Scientist: Which surface does our nanobody cover on its target, a KTSC domain-containing protein from Sutterella?

Target sequence: MKRIPIHRGGITSAGYDRTRRWLDVEFDTKRVLRAENVGSEIADRFLHSSAPHEYWKEEIEDVYTVREISAKESDEEKPAAKKSIDDLKRLFGDL

Starting nanobody: QVQLQESGGGLVQAGGSLRLSCAKSGRGYITELDGWFRQAPGKEREFVAAIEVYDGTANYADSVKGRFTILRDKGMNTAYLQMNSLEPEDTAVYYCAARMLDLRSGNNKPFWGQGTQVTVSS

Predicted structure:
């Protein structure tokens, strides 16, 4: 995925992969975090936010699965993981 | 406030077809995931189908694969469940559910309909 410059709030760049629903955020520390299963509307609001770090912390980091990715991973295309029926039931609150 | 309402339920003979609809009311929300569940008398509610709005990926319970199809009309933000080759064992109350984004806050949460009865007679 291609990241665009942000240079605001300790964030250097960010990108969104619509097919995989990945939002990748590069911080000024050079760490890249990937939020998984992010909808395009959330990604657009993050990318256009005047306070993207606050938006990340309040609306993304604790809501979605987030992991740190390596520089190698951030350059590679990966197929989106298919959700299990148990994953889907949890998303609807049907434990 | 969001409300989900199922329609299209009713009585049908075995081998017949029905199409359920899930209408959504409420402004300021975007659907990310639509789903259908069902509950037969004396049984736990079970997953039937779900569709991811963004890429159209659909998932089905094994018991309905090949017979049921989940569909969306994006223009009307309406989900459908096309049910073909119905069997008496498909008799249940069918619920639609949706995971929706609140555009104001950016929060996601699930919503559920009230249910519609489907009865398949032999």
């Amino acid at each position: 995925m291609k990241r665009i410059p942000i240079h605001r709030g300790g964030i250097t760049s960010a990108g969104y992969d619509r097919t995989r629903r990945w939002l990748d955020v590069e911080f000024d520390t050079k760490r890249v975090l990937r939020a998984e299963n992010v909808g395009s509307e959330i990604a657009d609001r993050f990318l256009h936010s005047s306070a993207p770090h606050e938006y990340w912390k309040e609306e993304i980091e604790d809501v979605y699965t987030v992991r740190e990715i390596s520089a190698k991973e951030s350059d590679e295309e990966k197929p989106a993981a298919k959700k299990s029926i148990d994953d889907l039931k949890r998303l609807f609150g049907d434990l | 406030q969001v409300q989900l309402q199922e329609s299209g339920g009713g009585l049908v003979q075995a081998g017949g077809s029905l199409r359920l609809s899930c209408a959504k009311s409420g402004r300021g929300y975007i659907t990310e995931l639509d789903g259908w569940f069902r509950q037969a008398p004396g049984k736990e509610r079970e997953f039937v189908a779900a569709i991811e709005v963004y890429d159209g990926t659909a998932n089905y319970a094994d018991s309905v694969k090949g017979r049921f199809t989940i569909l969306r009309d994006k223009g009307m933000n309406t989900a459908y469940l096309q049910m073909n080759s119905l069997e008496p064992e498909d008799t249940a109350v069918y619920y639609c559910a949706a995971r929706m984004l609140d555009l104001r806050s950016g929060n996601n949460k699930p919503f559920w309909g009230q249910g519609t009865q489907v009865t398949v007679s032999s």

Colleague: Mainly a helix near the target's C-terminus, bearing Leu88, Leu91 and Phe92. Numbering is sequential, not by antibody convention. All structures and outcomes here are computed predictions rather than laboratory measurements. Each trial builds on the best design so far, the baseline.

Scientist: In CDR3, binder Asp102 grazes target Arg45, and binder Leu103's backbone hydrogen-bonds to it. Is D102Q+L103Y likely to gain or lose affinity?

Colleague: Neither: predicted affinity holds, so the baseline stays. The binder shifts, and neither new residue finds a lasting contact.

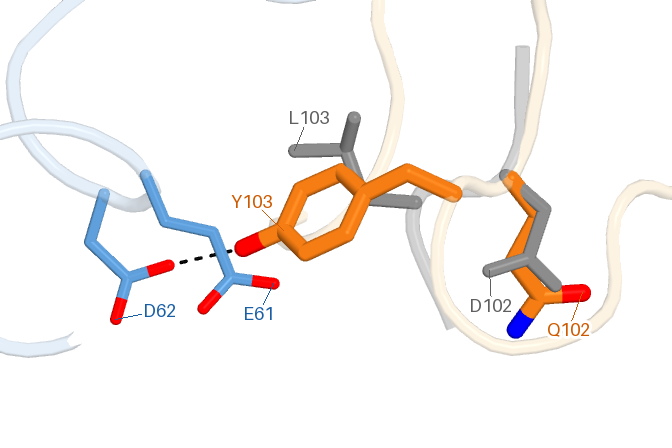
D102Q+L103Y near target Glu61 and Asp62, with old side chains gray, new ones orange and target residues blue. The close-ups each come from a single predicted structure, whose polar contacts are dashed; only those that persist from model to model count as bonds in the text.

Scientist: Binder Tyr54, in CDR2, rests against target Arg18 and Arg21. Where does Y54E+L103F land relative to the baseline?

Colleague: On par in the prediction, so it isn't kept. The pose moves and both positions disengage, suggesting their original contacts are dispensable.

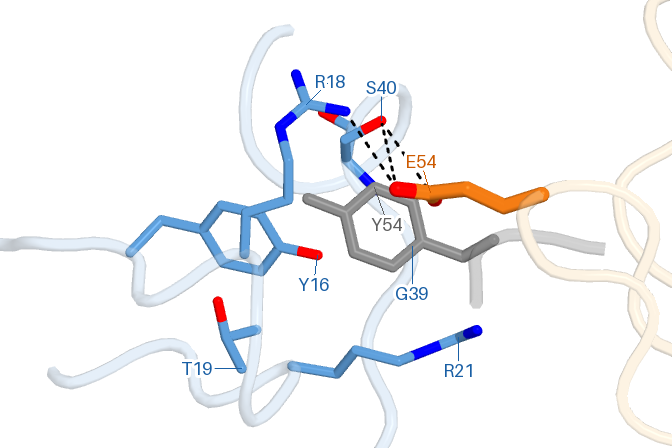
Y54E near target Arg18 and Arg21.

Scientist: Binder Ser105 and Gly106, in CDR3, brush target Arg45 and Glu59. How does S105Q+G106Y affect the favourability of binding?

Colleague: It's predicted to be unaffected, and the baseline stands. In a shifted pose, Tyr106 meets target Glu41 and Arg45 without evident benefit, while Gln105 has no stable partner.

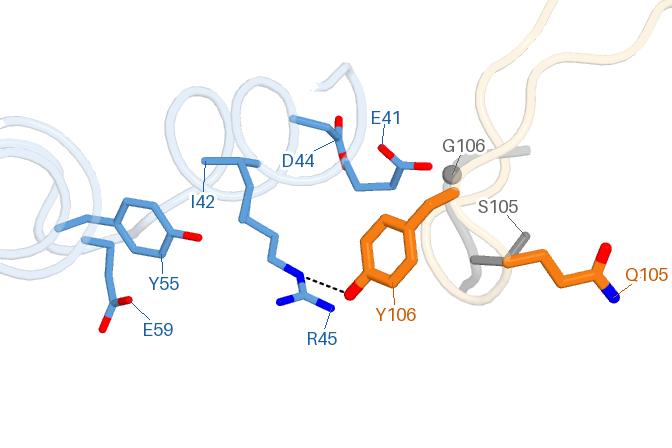
S105Q+G106Y near target Glu41, Arg45 and Glu59.

Scientist: Binder Leu101, in CDR3, touches target Glu41. What happens if we go with L101Y?

Colleague: Modelled binding is roughly unchanged, so leucine stays. The binder repositions, leaving the tyrosine without a consistent contact.

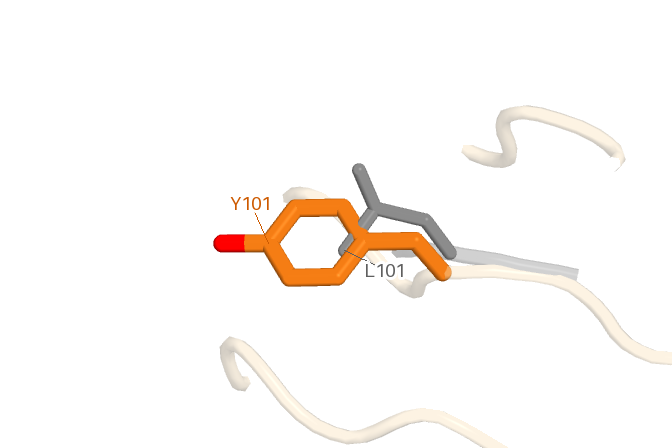
L101Y, with no target residue close enough to draw.

Scientist: Also in CDR3, binder Arg99 lies against target Leu91 and hydrogen-bonds to its backbone, while binder Asn108 skims target Val63 and Tyr64. Rate R99Y+N108S.

Colleague: Predicted beneficial, and it becomes the baseline. Tyr99 covers target Leu91 and Phe92, plausibly suiting that hydrophobic patch better than arginine. Ser108 has no steady partner, though the swaps' effects can't be separated. The pose also changes, bringing CDR1 onto target Ile4, Asp44 and His48.

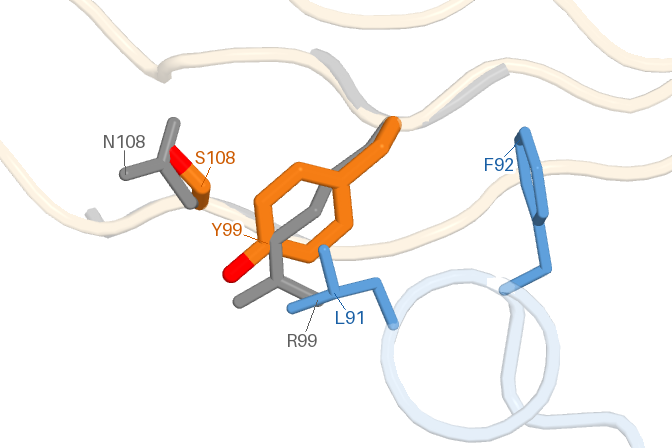
R99Y+N108S with target Leu91 and Phe92.

Scientist: Binder Leu33, in CDR1, contacts target Leu88, Leu91 and Phe92, and the backbone of CDR3's Arg104 hydrogen-bonds to target Arg18. Should L33F+R104E gain or lose affinity?

Colleague: It's expected to lose a great deal, and is dropped. No reliable pose emerges. Phenylalanine may crowd the helix, but either swap could be responsible.

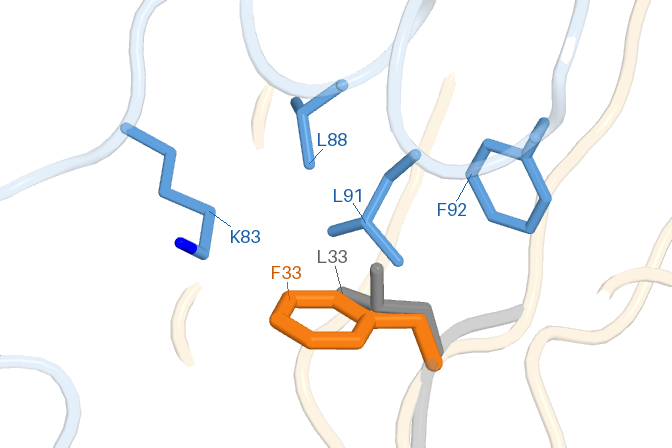
L33F near target Leu88, Leu91 and Phe92.

Scientist: Binder Asp34, in CDR1, grazes target Phe92, and binder Leu103 now sits against target Tyr16, Asp44 and Leu47. Where does D34N+L103I land?

Colleague: Far below the baseline in predicted binding. Asn34 still grazes Phe92, and Ile103 keeps those neighbours and adds target Ser40, so the contacts don't explain the loss.

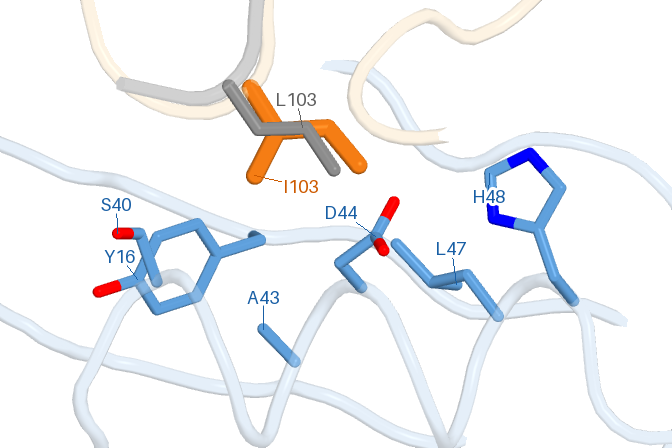
L103I among target Tyr16, Ser40, Asp44 and Leu47.

Scientist: Binder Leu101 now lacks a stable partner, while Arg104 has that backbone bond to target Arg18. How does L101Y+R104E affect favourability?

Colleague: Computed favourability goes up, and both swaps carry forward. Tyr101 hydrogen-bonds to the backbones of target Lys2 and Tyr16 and leans on Lys2 and Ile4. Glu104 forms a salt bridge with target Arg18, replacing like charges with opposite ones. Either could help, and the changed pose probably gives tyrosine partners it lacked earlier.

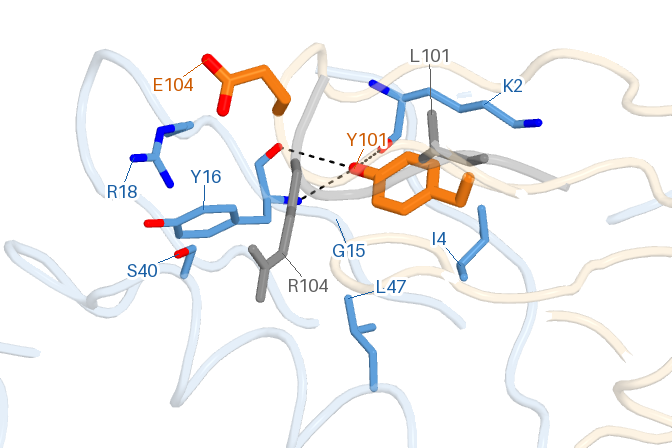
L101Y+R104E with target Lys2, Ile4, Tyr16 and Arg18.

Scientist: Binder Tyr54 now lies along the target loop of Pro5, Ile6 and His7. What happens with Y54A?

Colleague: Predicted binding improves, making this the baseline. Alanine reaches the same three residues, so a methyl group apparently suffices and may fit more comfortably than a ring.

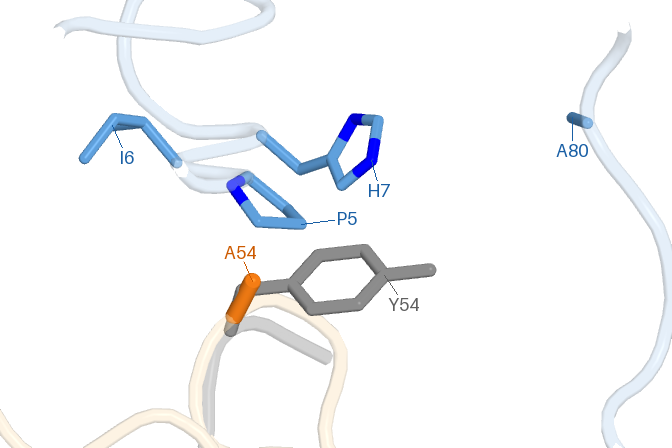
Y54A beside target Pro5, Ile6 and His7.

Scientist: Binder Gly35, in CDR1, only just reaches target Phe92. Rate G35R.

Colleague: Very harmful, by the prediction, and discarded. There's no dependable pose, perhaps because a long, charged side chain can't fit beside that hydrophobic ring.

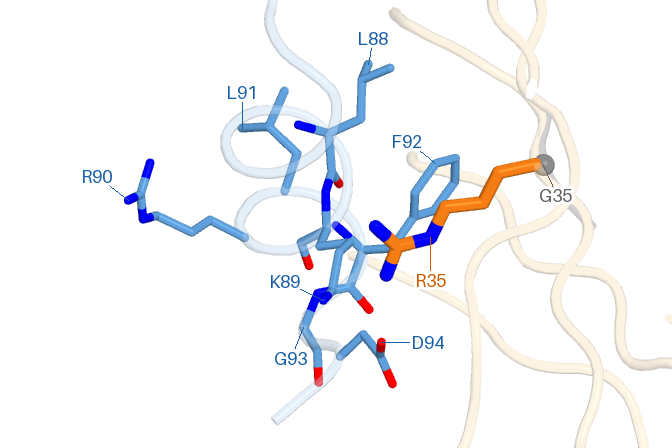
G35R overlaid on the earlier pose, near target Leu91 and Phe92.

Scientist: Binder Tyr99 covers target Leu91 and Phe92. Is Y99V likely to gain or lose affinity?

Colleague: A large loss is predicted, so tyrosine stays. Valine touches both residues too, but its short, branched side chain presumably fills the space less well.

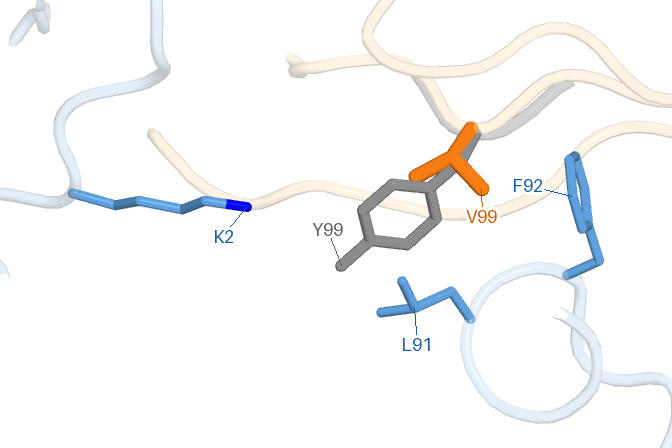
Y99V beside target Leu91 and Phe92.

Scientist: Binder Ile30, in CDR1, nestles against target Ile4, Leu47 and His48. Where does I30S+Y99M land, changing that same tyrosine too?

Colleague: Far below the baseline, as modelled, with no trustworthy pose. Losing isoleucine's hydrophobic bulk, the aromatic ring, or both could account for it.

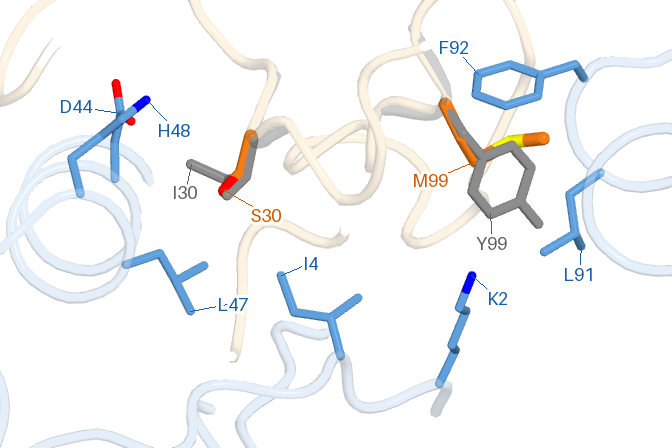
I30S+Y99M overlaid on the earlier pose, with target Ile4, Leu47, His48, Leu91 and Phe92.

Scientist: Binder Glu52, in CDR2, forms a salt bridge with target Lys83. Does E52Y make binding more or less favourable?

Colleague: The prediction hardly moves, and glutamate stays. Tyr52 meets target Lys82 and hydrogen-bonds to Lys83's backbone, but binder Arg45 loses its salt bridge to target Asp94. Gains and losses may cancel.

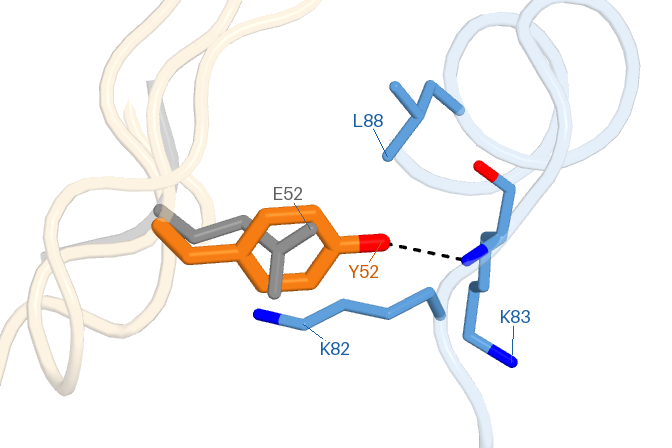
E52Y near target Lys82 and Lys83.

Scientist: Binder Gly28, in CDR1, lightly touches target Asp44. What happens if we choose G28Y?

Colleague: Modelled binding improves, and the swap joins the baseline. Tyr28 spreads over target Ser40, Glu41 and Asp44, with its backbone hydrogen-bonding to Asp44. Covering this helix seems to outweigh losing the salt bridge between binder Glu104 and target Arg18.

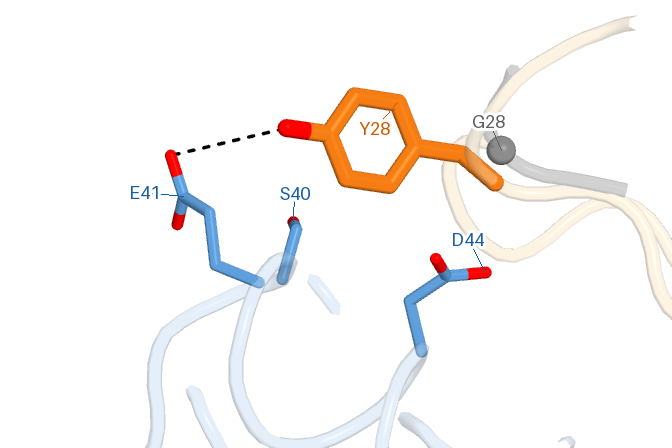
G28Y beside target Ser40, Glu41 and Asp44.

Scientist: Back to binder Tyr99, against target Leu91 and Phe92. Rate Y99F.

Colleague: Most likely neutral for predicted binding, so the baseline stands. Phenylalanine keeps both contacts, suggesting that the ring matters and the hydroxyl adds little.

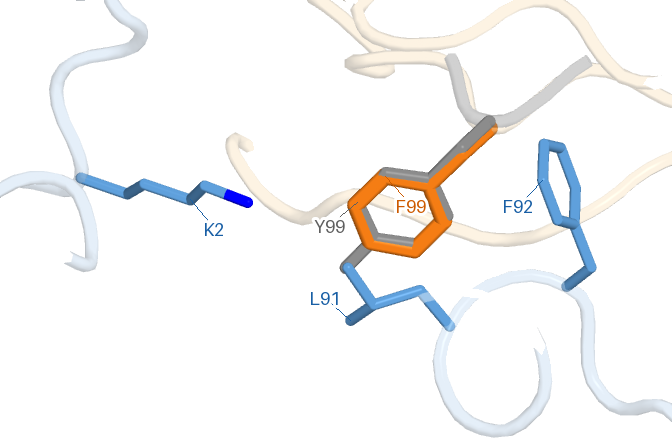
Y99F beside target Leu91 and Phe92.

Scientist: The backbone of CDR1's Tyr29 hydrogen-bonds to target His48, and binder Tyr101 engages target Lys2, Ile4, Gly15 and Tyr16. Should Y29N+Y101D gain or lose affinity?

Colleague: Expected affinity falls sharply, so neither is kept. The pose shifts, Asn29 merely brushes target Ser40, and Asp101 pairs with target Arg21. That salt bridge apparently can't replace the lost contacts, including some from binder Tyr28 and Ile30.

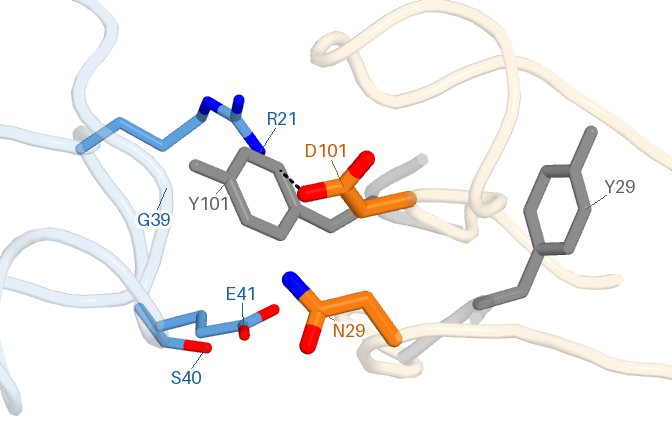
Y29N+Y101D near target Arg21 and Ser40.

Scientist: Binder Ala54 contacts target Pro5, Ile6 and His7, and binder Glu104 rests on target Arg18. Where does A54G+E104R land?

Colleague: Below the baseline in the prediction. Gly54 scarcely reaches the loop, while Arg104 still touches target Arg18. The missing methyl or charge repulsion could each contribute.

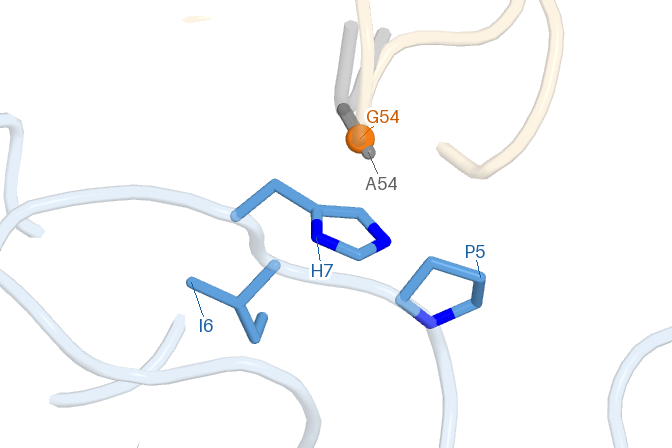
A54G beside target Pro5, Ile6 and His7.

Scientist: Binder Leu103 sits against target Tyr16, Ala43 and Asp44. How does L103N affect favourability?

Colleague: Computed favourability drops steeply, so leucine stays. Asn103 holds no lasting contact, the binder moves, and its Tyr28 loses target Ser40 and Asp44. Though replaceable in the starting pose, leucine now appears to be a hydrophobic anchor.

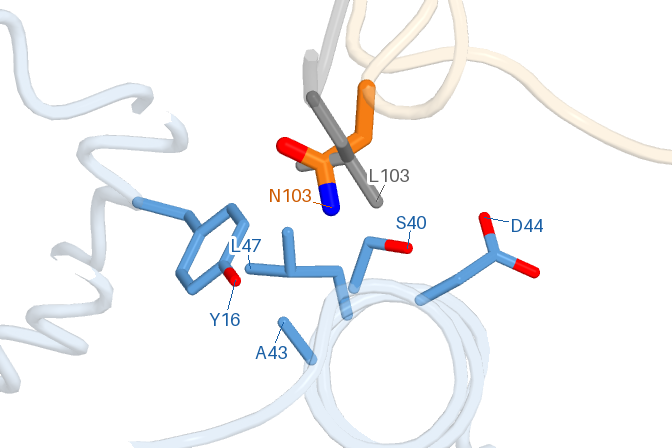
L103N with target Tyr16, Ala43 and Asp44.

Scientist: In CDR3, binder Gly106 skims target Lys2 and Tyr16, and binder Pro110 presses on target Phe92. Rate G106K+P110L.

Colleague: Predicted to be very harmful, and not adopted. No convincing pose forms. Glycine and proline both influence loop shape, so either swap might distort CDR3.

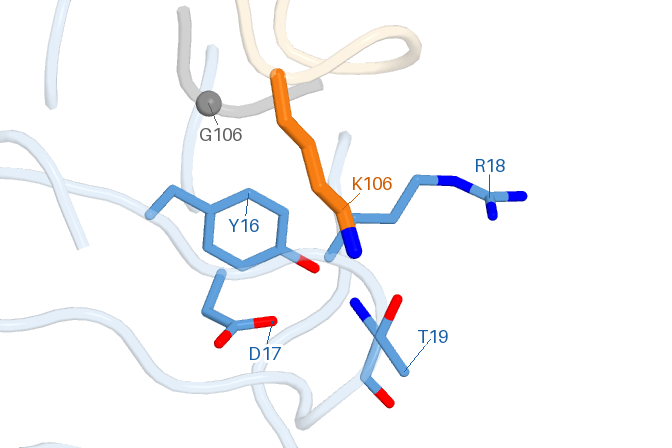
G106K overlaid on the earlier pose, near target Tyr16 and Arg18.

Scientist: Which design comes out best?

Colleague: The one carrying G28Y+Y54A+R99Y+L101Y+R104E+N108S. It's predicted to bind far better than the start, with a confidently modelled interface.

Its sequence: QVQLQESGGGLVQAGGSLRLSCAKSGRYYITELDGWFRQAPGKEREFVAAIEVADGTANYADSVKGRFTILRDKGMNTAYLQMNSLEPEDTAVYYCAAYMYDLESGNSKPFWGQGTQVTVSS

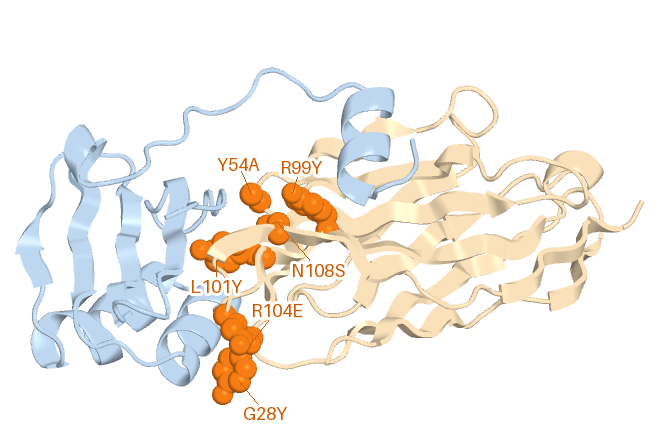
The final complex, with the target pale blue, the binder pale orange and side chains that differ from the start as orange spheres.

Scientist: So what does this target want from a binder?

Colleague: The predictions favour hydrophobic cover for target Leu88, Leu91 and Phe92. An aromatic ring at binder position 99 contributes, alongside the binder's unchanged Leu33, Phe37, Phe47, Pro110 and Trp112.

They also favour covering the target's N-terminal region and the helix around Asp44. On the binder, single swaps support tyrosine at 28, a small alanine at 54 and leucine at 103. Ile30, the backbone-binding Tyr101 and glutamate at 104 look useful too, though that evidence comes from paired swaps.

They argue against arginine at 35, valine at 99 and polar asparagine at 103, and less certainly against enlarging Leu33 or disturbing Gly106 and Pro110. Judge each side chain in the current pose, because its partners can change when the binder moves.